Editing a nanobody against serine O-acetyltransferase

Our target is serine O-acetyltransferase from Bacillota, possibly just one domain of it: MSDLLIARARAALFEVIDPELGINIVDLGLVYDVQVNDDHATIKMTLTTPGCPLHDSIKNGVKSRLMLIDGINHVTVNLVWEPAWTPANMSSRALEKLS

Our starting nanobody, numbered sequentially along the chain, is: QVKLQESGGGLVQPGESLTLSCAVSVRIPLALELGWYRQAPGKQREMVASIFGSRITNYLDSVKGRFTVSRDNTKNTVKLQMNSLKPEDTAIYYCNAIRYTPGGGEDYWGQGTQVTVSS

Backbone model:
Amino acid sequence: MSDLLIARARAALFEVIDPELGINIVDLGLVYDVQVNDDHATIKMTLTTPGCPLHDSIKNGVKSRLMLIDGINHVTVNLVWEPAWTPANMSSRALEKLS
Amino acid sequence: QVKLQESGGGLVQPGESLTLSCAVSVRIPLALELGWYRQAPGKQREMVASIFGSRITNYLDSVKGRFTVSRDNTKNTVKLQMNSLKPEDTAIYYCNAIRYTPGGGEDYWGQGTQVTVSS
């Protein structure tokens, strides 16, 4: 049950785009953990900079995408700053797009 | 291979400003992190400022608010604006590039430009 919802949540997170780089937050390596307990999804993630003016937009994008998943009724986004994001966090797909 | 050429160093008085420029030999992809390091006599080289993408920047604490790094991908340059210079900013400044690839990163270095702030 929760493994299926976790997989669906991760797939939905690919739809959330960082507007600075034009890359989804999963390929940027911004998502540190995805958990679903009962109907509550908890996302541990970071941003490329702590003072990013777009952090509310990205958080709201995460919440709205995950709320569309049947079986998820509550979403918590925990922004963390450790470990700090670096460009090394990006997937090979993201690095190729930015080449 | 990426070749880097610094310019803009010189001798200034405390409180004055300098702009360092670094010419990059290739078109700058977004996956290229550009930055500035400095090395004073008898000290280890230290990162001063870096930029990835258009606005993802990092700064040495002692230069925050005084130095600004920027890149112009159409002119293939990275710049370091140094304001309110202090004698402790005296060093050889090196342009640096890190190319991130799925297998890791590659470092490239310029020859350096001297910045001297008189005491």

Every structure and effect on binding here is a model's presumably reasonable guess, not a measurement.

We begin with three binder edits: leucine 30 to tryptophan, serine 54 to valine and arginine 55 to tryptophan. Leu30, in CDR1, lies against target Leu98; in CDR2, Ser54 hydrogen-bonds to target Glu20 and Arg55 salt-bridges to it. Following these edits, the binder is predicted to bind less tightly, so the start remains the incumbent, our best so far. No reliable pose emerges, perhaps because Glu20 loses both polar partners.

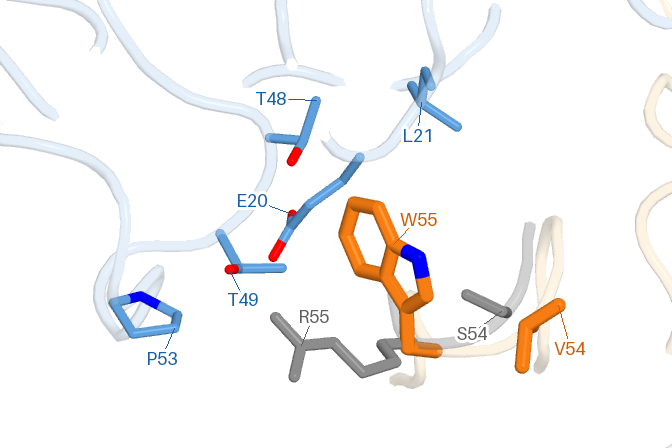
Arginine 55 to tryptophan and serine 54 to valine near target Glu20, with old side chains gray, new ones orange and target residues blue. In every panel, a dashed line is a polar contact in that particular model; a bond that most other predictions lack is treated as absent in the text.

Next come phenylalanine 52 to leucine and, in CDR3, tyrosine 100 to threonine. Phe52 nestles among target Trp85, Pro87, Met90 and Leu98, while Tyr100 covers Pro87 and Ala88. Carrying these edits, the modelled complex appears less stable, and we drop them. Its arrangement is uncertain; smaller side chains may cover this hydrophobic patch poorly.

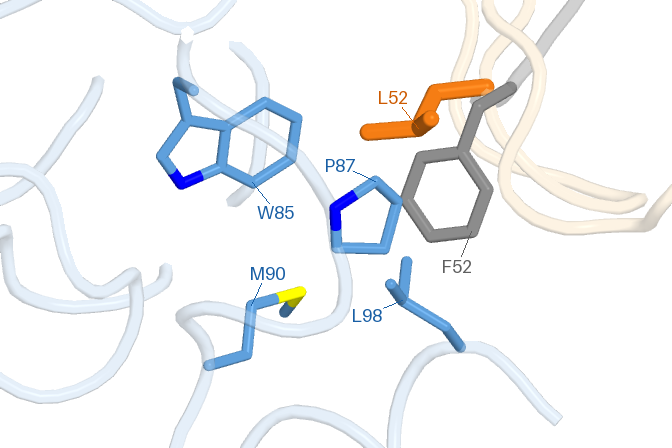
Phenylalanine 52 to leucine among target Trp85, Pro87, Met90 and Leu98.

Now take isoleucine 56 to tyrosine and threonine 101 to serine. Ile56 rests on target Leu21, Thr48 and Trp85; Thr101 grazes Leu95. The predicted direction for binding is upward, and this variant becomes the incumbent. Tyr56 hydrogen-bonds to target Asp18 and packs against its Leu21, Leu30 and Trp85, while Ser101 still only grazes. Binder Glu33 also meets target Pro87, and binder Ser54 and Asn58 gain hydrogen bonds to Glu20 and the Trp85 backbone, respectively. Tyrosine's ring and hydroxyl plausibly suit this greasy site with an acidic edge, though the edits are not separated.

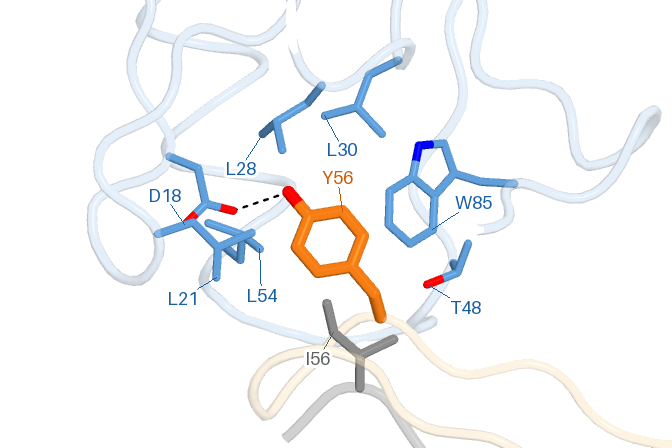
Isoleucine 56 to tyrosine beside target Asp18, Leu21, Leu30 and Trp85.

Consider leucine 30 to arginine, alanine 31 to asparagine and tyrosine 100 to phenylalanine. The first two touch target Leu98, the third Pro87 and Ala88. Should the binder carry these edits, its predicted affinity rises sharply, making this the incumbent. All three keep those contacts, and Arg30 adds a hydrogen bond to the target's Leu21 backbone, although binder Pro102 leaves target Ser92. Arginine's long chain can pack while its tip bonds, which may help, but the credit is shared.

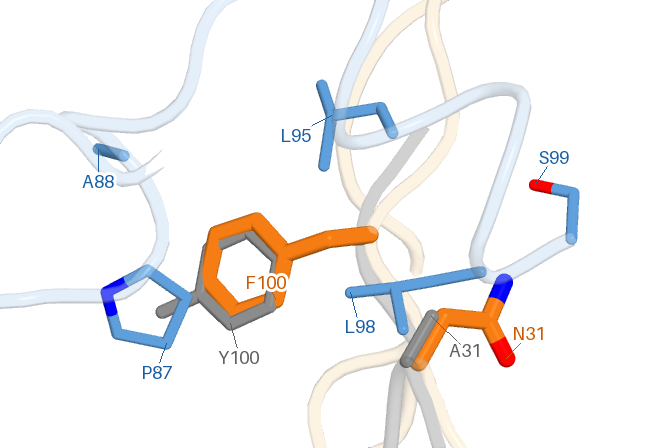
Tyrosine 100 to phenylalanine and alanine 31 to asparagine near target Pro87, Ala88 and Leu98.

We turn to threonine 57 to isoleucine and proline 102 to leucine. Thr57 brushes target Thr49, and Pro102 sits on helical Leu95 and Glu96. Following these edits, the binder is expected to bind less tightly, so the incumbent stays. Ile57 brushes target Thr48, and Leu102 keeps proline's partners while adding Ser92. The contacts don't explain the decline; proline's stiffness may matter.

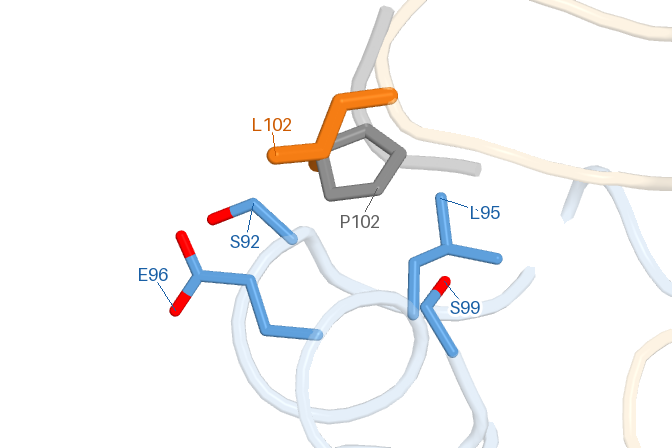
Proline 102 to leucine beside target Ser92, Leu95 and Glu96.

The next variant combines asparagine 31 to proline, phenylalanine 100 to tyrosine and proline 102 to threonine. The old residues touch target Leu98, Pro87 and Ala88, and Leu95 and Glu96, respectively. Carrying these edits, the modelled complex appears far less stable, and we discard them. No convincing pose forms. Tyr100 was tolerated earlier, so moving the prolines, which constrain loop shape, is the likelier cause.

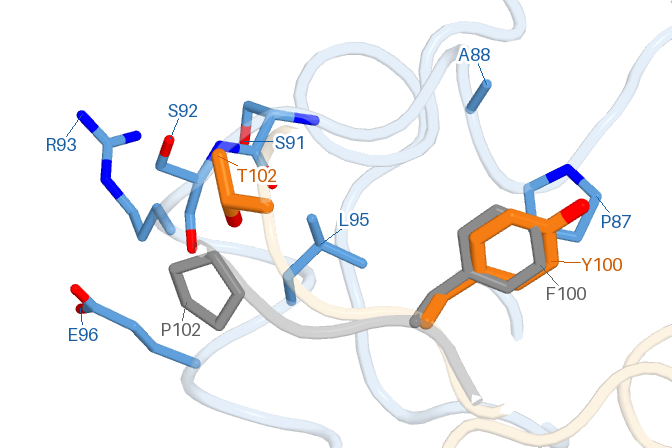
Proline 102 to threonine and phenylalanine 100 to tyrosine, in the earlier pose, near target Pro87, Ala88, Leu95 and Glu96.

Here we have glycine 53 to tyrosine, arginine 55 to lysine and serine 101 to asparagine. Gly53 skims target Glu20, Arg55 now lies against Cys52 and Leu54, and Ser101 brushes Leu95 and Ser99. Predicted binding heads steeply downward, and the incumbent holds. The model cannot place this binder reliably; a ring replacing glycine may crowd CDR2.

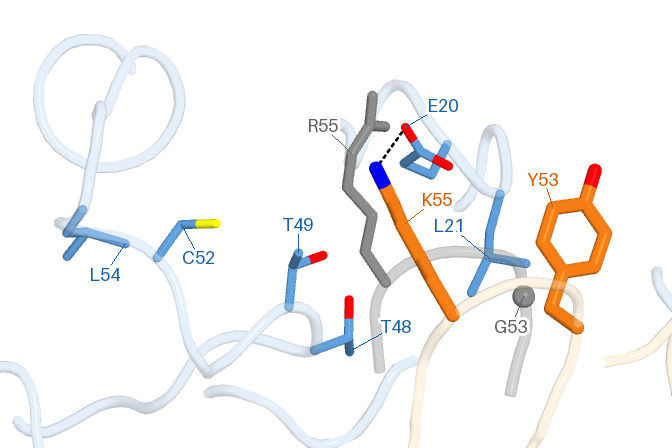
Arginine 55 to lysine and glycine 53 to tyrosine near target Glu20, Cys52 and Leu54.

Then come phenylalanine 52 to proline and serine 54 to glycine. Phe52 covers the patch around target Trp85, and Ser54 bonds to Glu20. Should the binder carry these edits, its computed affinity falls sharply, so we leave them behind. The pose is unresolved, plausibly because CDR2 loses both a ring and a hydroxyl.

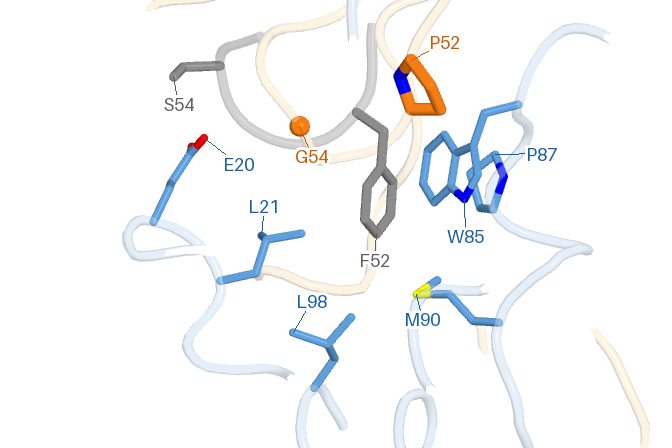
Phenylalanine 52 to proline and serine 54 to glycine, in the earlier pose, near target Glu20 and Trp85.

Now consider arginine 30 to lysine, tyrosine 56 to glutamate and tyrosine 59 to glutamate. Arg30 bonds to the target's Leu21 backbone, Tyr56 bonds to Asp18 amid hydrophobic neighbors, and Tyr59 grazes Thr49. Following these edits, the binder is predicted to bind far less tightly, and the incumbent stays. There is no dependable pose. Glu56 would put negative charge beside target Asp18, a likely liability.

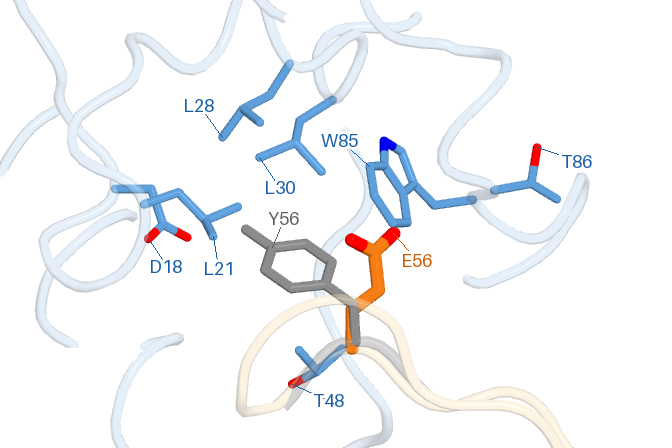
Tyrosine 56 to glutamate, in the earlier pose, near target Asp18, Leu21 and Trp85.

Next are asparagine 31 to leucine, where the binder meets target Leu98, and glycine 53 to leucine, where it skims Glu20. Carrying these edits, the modelled complex appears much less stable, and neither is kept. Its geometry is uncertain; either site may lack room for leucine.

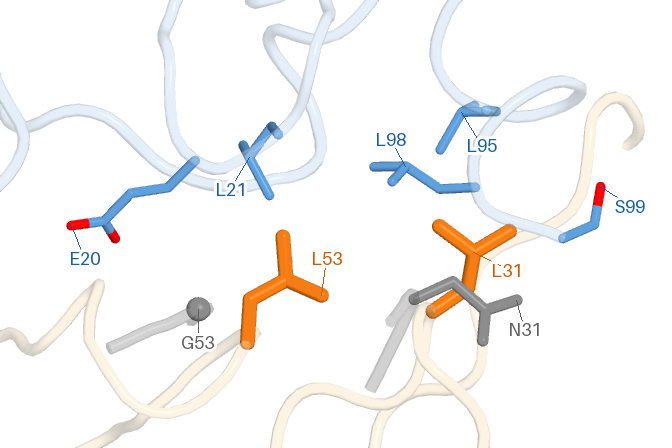
Asparagine 31 to leucine and glycine 53 to leucine near target Leu98 and Glu20.

Asparagine 31 to leucine returns, with tyrosine 56 to threonine and asparagine 58 to methionine. Asn31 touches target Leu98, Tyr56 reaches Asp18, and Asn58 bonds to the Trp85 backbone. The predicted direction for binding is strongly downward, leaving the incumbent in place. No trustworthy pose appears. Threonine is probably too short to reach Asp18, and methionine lacks asparagine's hydrogen-bonding amide.

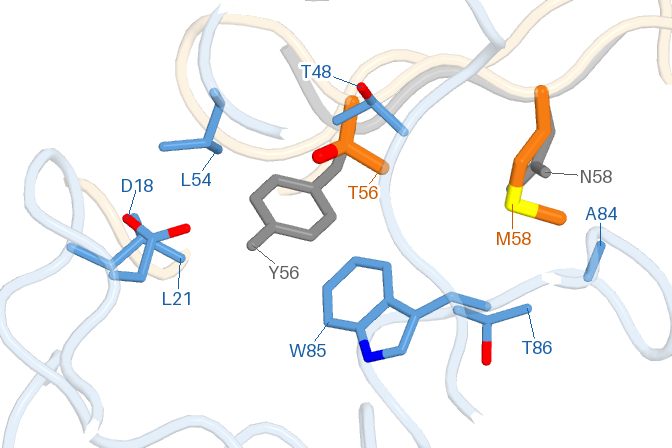
Tyrosine 56 to threonine and asparagine 58 to methionine, in the earlier pose, near target Asp18 and Trp85.

We move to glycine 105 to glutamate and aspartate 107 to asparagine, at CDR3 positions with no steady target contact. Should the binder carry these edits, its predicted affinity rises, and we have a new incumbent. Glu105 merely grazes target Ala88, and Asn107 still makes no steady contact. The contacts don't explain this gain, though loop shape might.

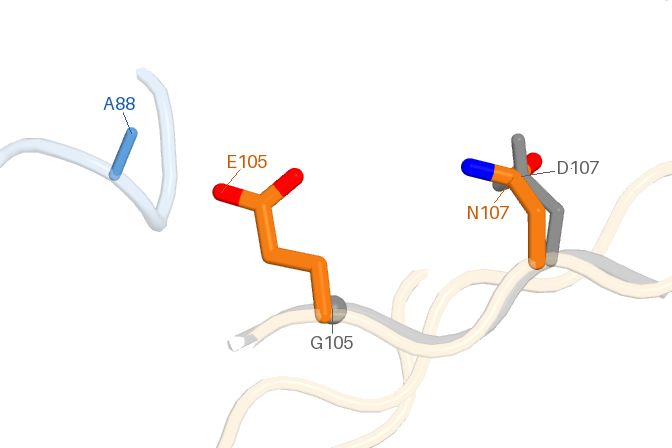
Glycine 105 to glutamate and aspartate 107 to asparagine, with target Ala88.

Take glycine 53 to aspartate, beside target Glu20, and phenylalanine 100 to valine, where the ring covers Pro87 and Ala88. Following these edits, the binder is expected to bind much less tightly, so we drop them. The model settles on no pose. Asp53 may repel Glu20, and valine offers less packing surface.

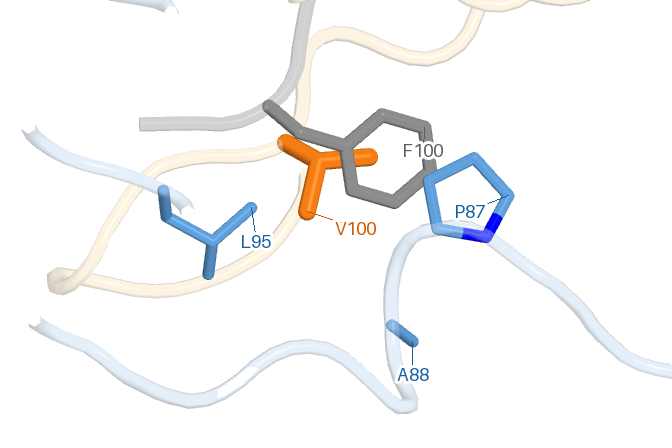
Phenylalanine 100 to valine near target Pro87, Ala88 and Leu95.

Another variant pairs glycine 53 to proline with tyrosine 56 to histidine. Gly53 skims target Glu20; Tyr56 bonds to Asp18 and rests on Leu21, Thr48 and Trp85. Carrying these edits, the modelled complex appears far less stable, and the incumbent stands. Its pose is doubtful. Proline may distort the loop, and histidine has a shorter reach.

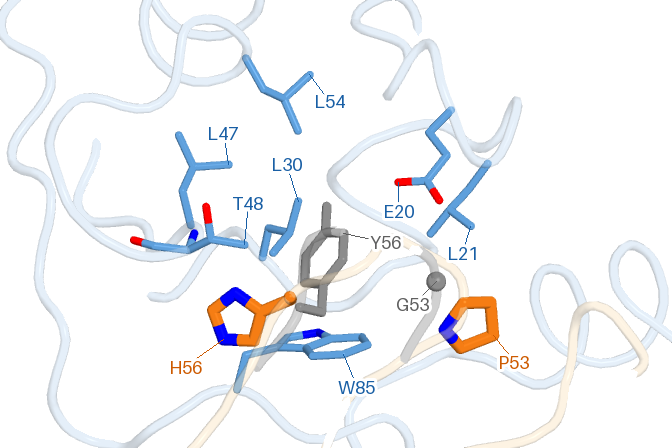
Tyrosine 56 to histidine and glycine 53 to proline, in the earlier pose, near target Glu20, Leu21 and Trp85.

Now come glycine 53 to tryptophan, arginine 55 to asparagine and proline 102 to glycine. The old residues meet target Glu20, Cys52, and Leu95 and Glu96, respectively. Predicted binding goes sharply downward, and none is retained. With no reliable pose, we can only suspect crowding in CDR2 or a slacker CDR3.

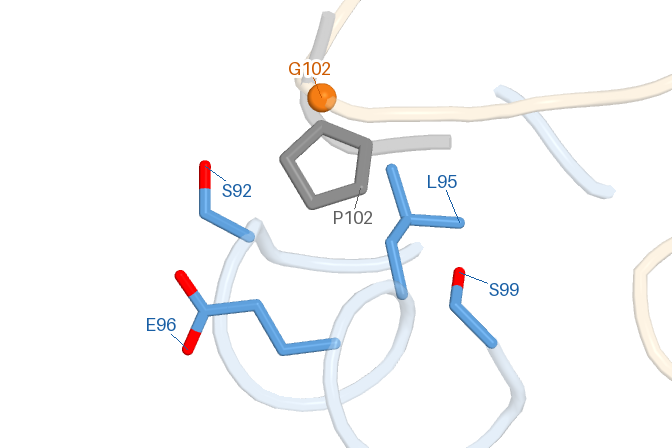
Proline 102 to glycine, in the earlier pose, near target Leu95 and Glu96.

Consider tyrosine 56 to isoleucine, phenylalanine 100 to isoleucine and proline 102 to leucine. These give up a bond to target Asp18, a ring on Pro87 and Ala88, and a proline on Leu95 and Glu96. Should the binder carry these edits, its computed affinity falls steeply, and the incumbent stays. No clear pose emerges. Ile56 and Leu102 each allowed one before, so the lost ring at 100, or the combination, may be responsible.

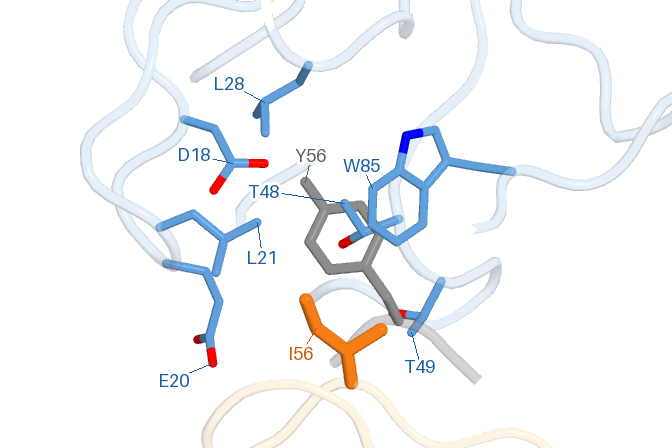
Tyrosine 56 to isoleucine near target Asp18, Leu21, Thr48 and Trp85.

Our best design therefore carries Arg30, Asn31, Tyr56, Phe100, Ser101, Glu105 and Asn107. It is predicted to bind far better than the start, with a moderately confident interface: QVKLQESGGGLVQPGESLTLSCAVSVRIPRNLELGWYRQAPGKQREMVASIFGSRYTNYLDSVKGRFTVSRDNTKNTVKLQMNSLKPEDTAIYYCNAIRFSPGGEENYWGQGTQVTVSS

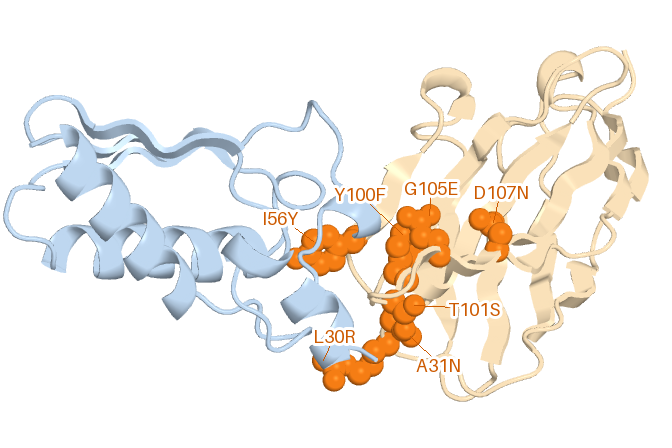
The final complex, target pale blue and binder pale orange, with side chains that differ from the start as orange spheres.

So what does this target want? The predictions favor aromatic rings on its hydrophobic surface: binder Phe52 among target Trp85, Pro87, Met90 and Leu98, Phe100 over Pro87 and Ala88, and Tyr56 on Leu21 and Trp85 with its hydroxyl available to Asp18. Around these they favor hydrogen bonders, with binder Arg30 and Asn58 reaching the target backbone, Ser54 reaching Glu20 and Asn31 reaching Ser99. They also favor keeping the binder's Gly53, Arg55 and Pro102.

They disfavor shrinking the rings, adding any side chain tried at 53, and placing acids beside target Asp18 or Glu20. Since every variant combines edits, each single-position preference remains an inference.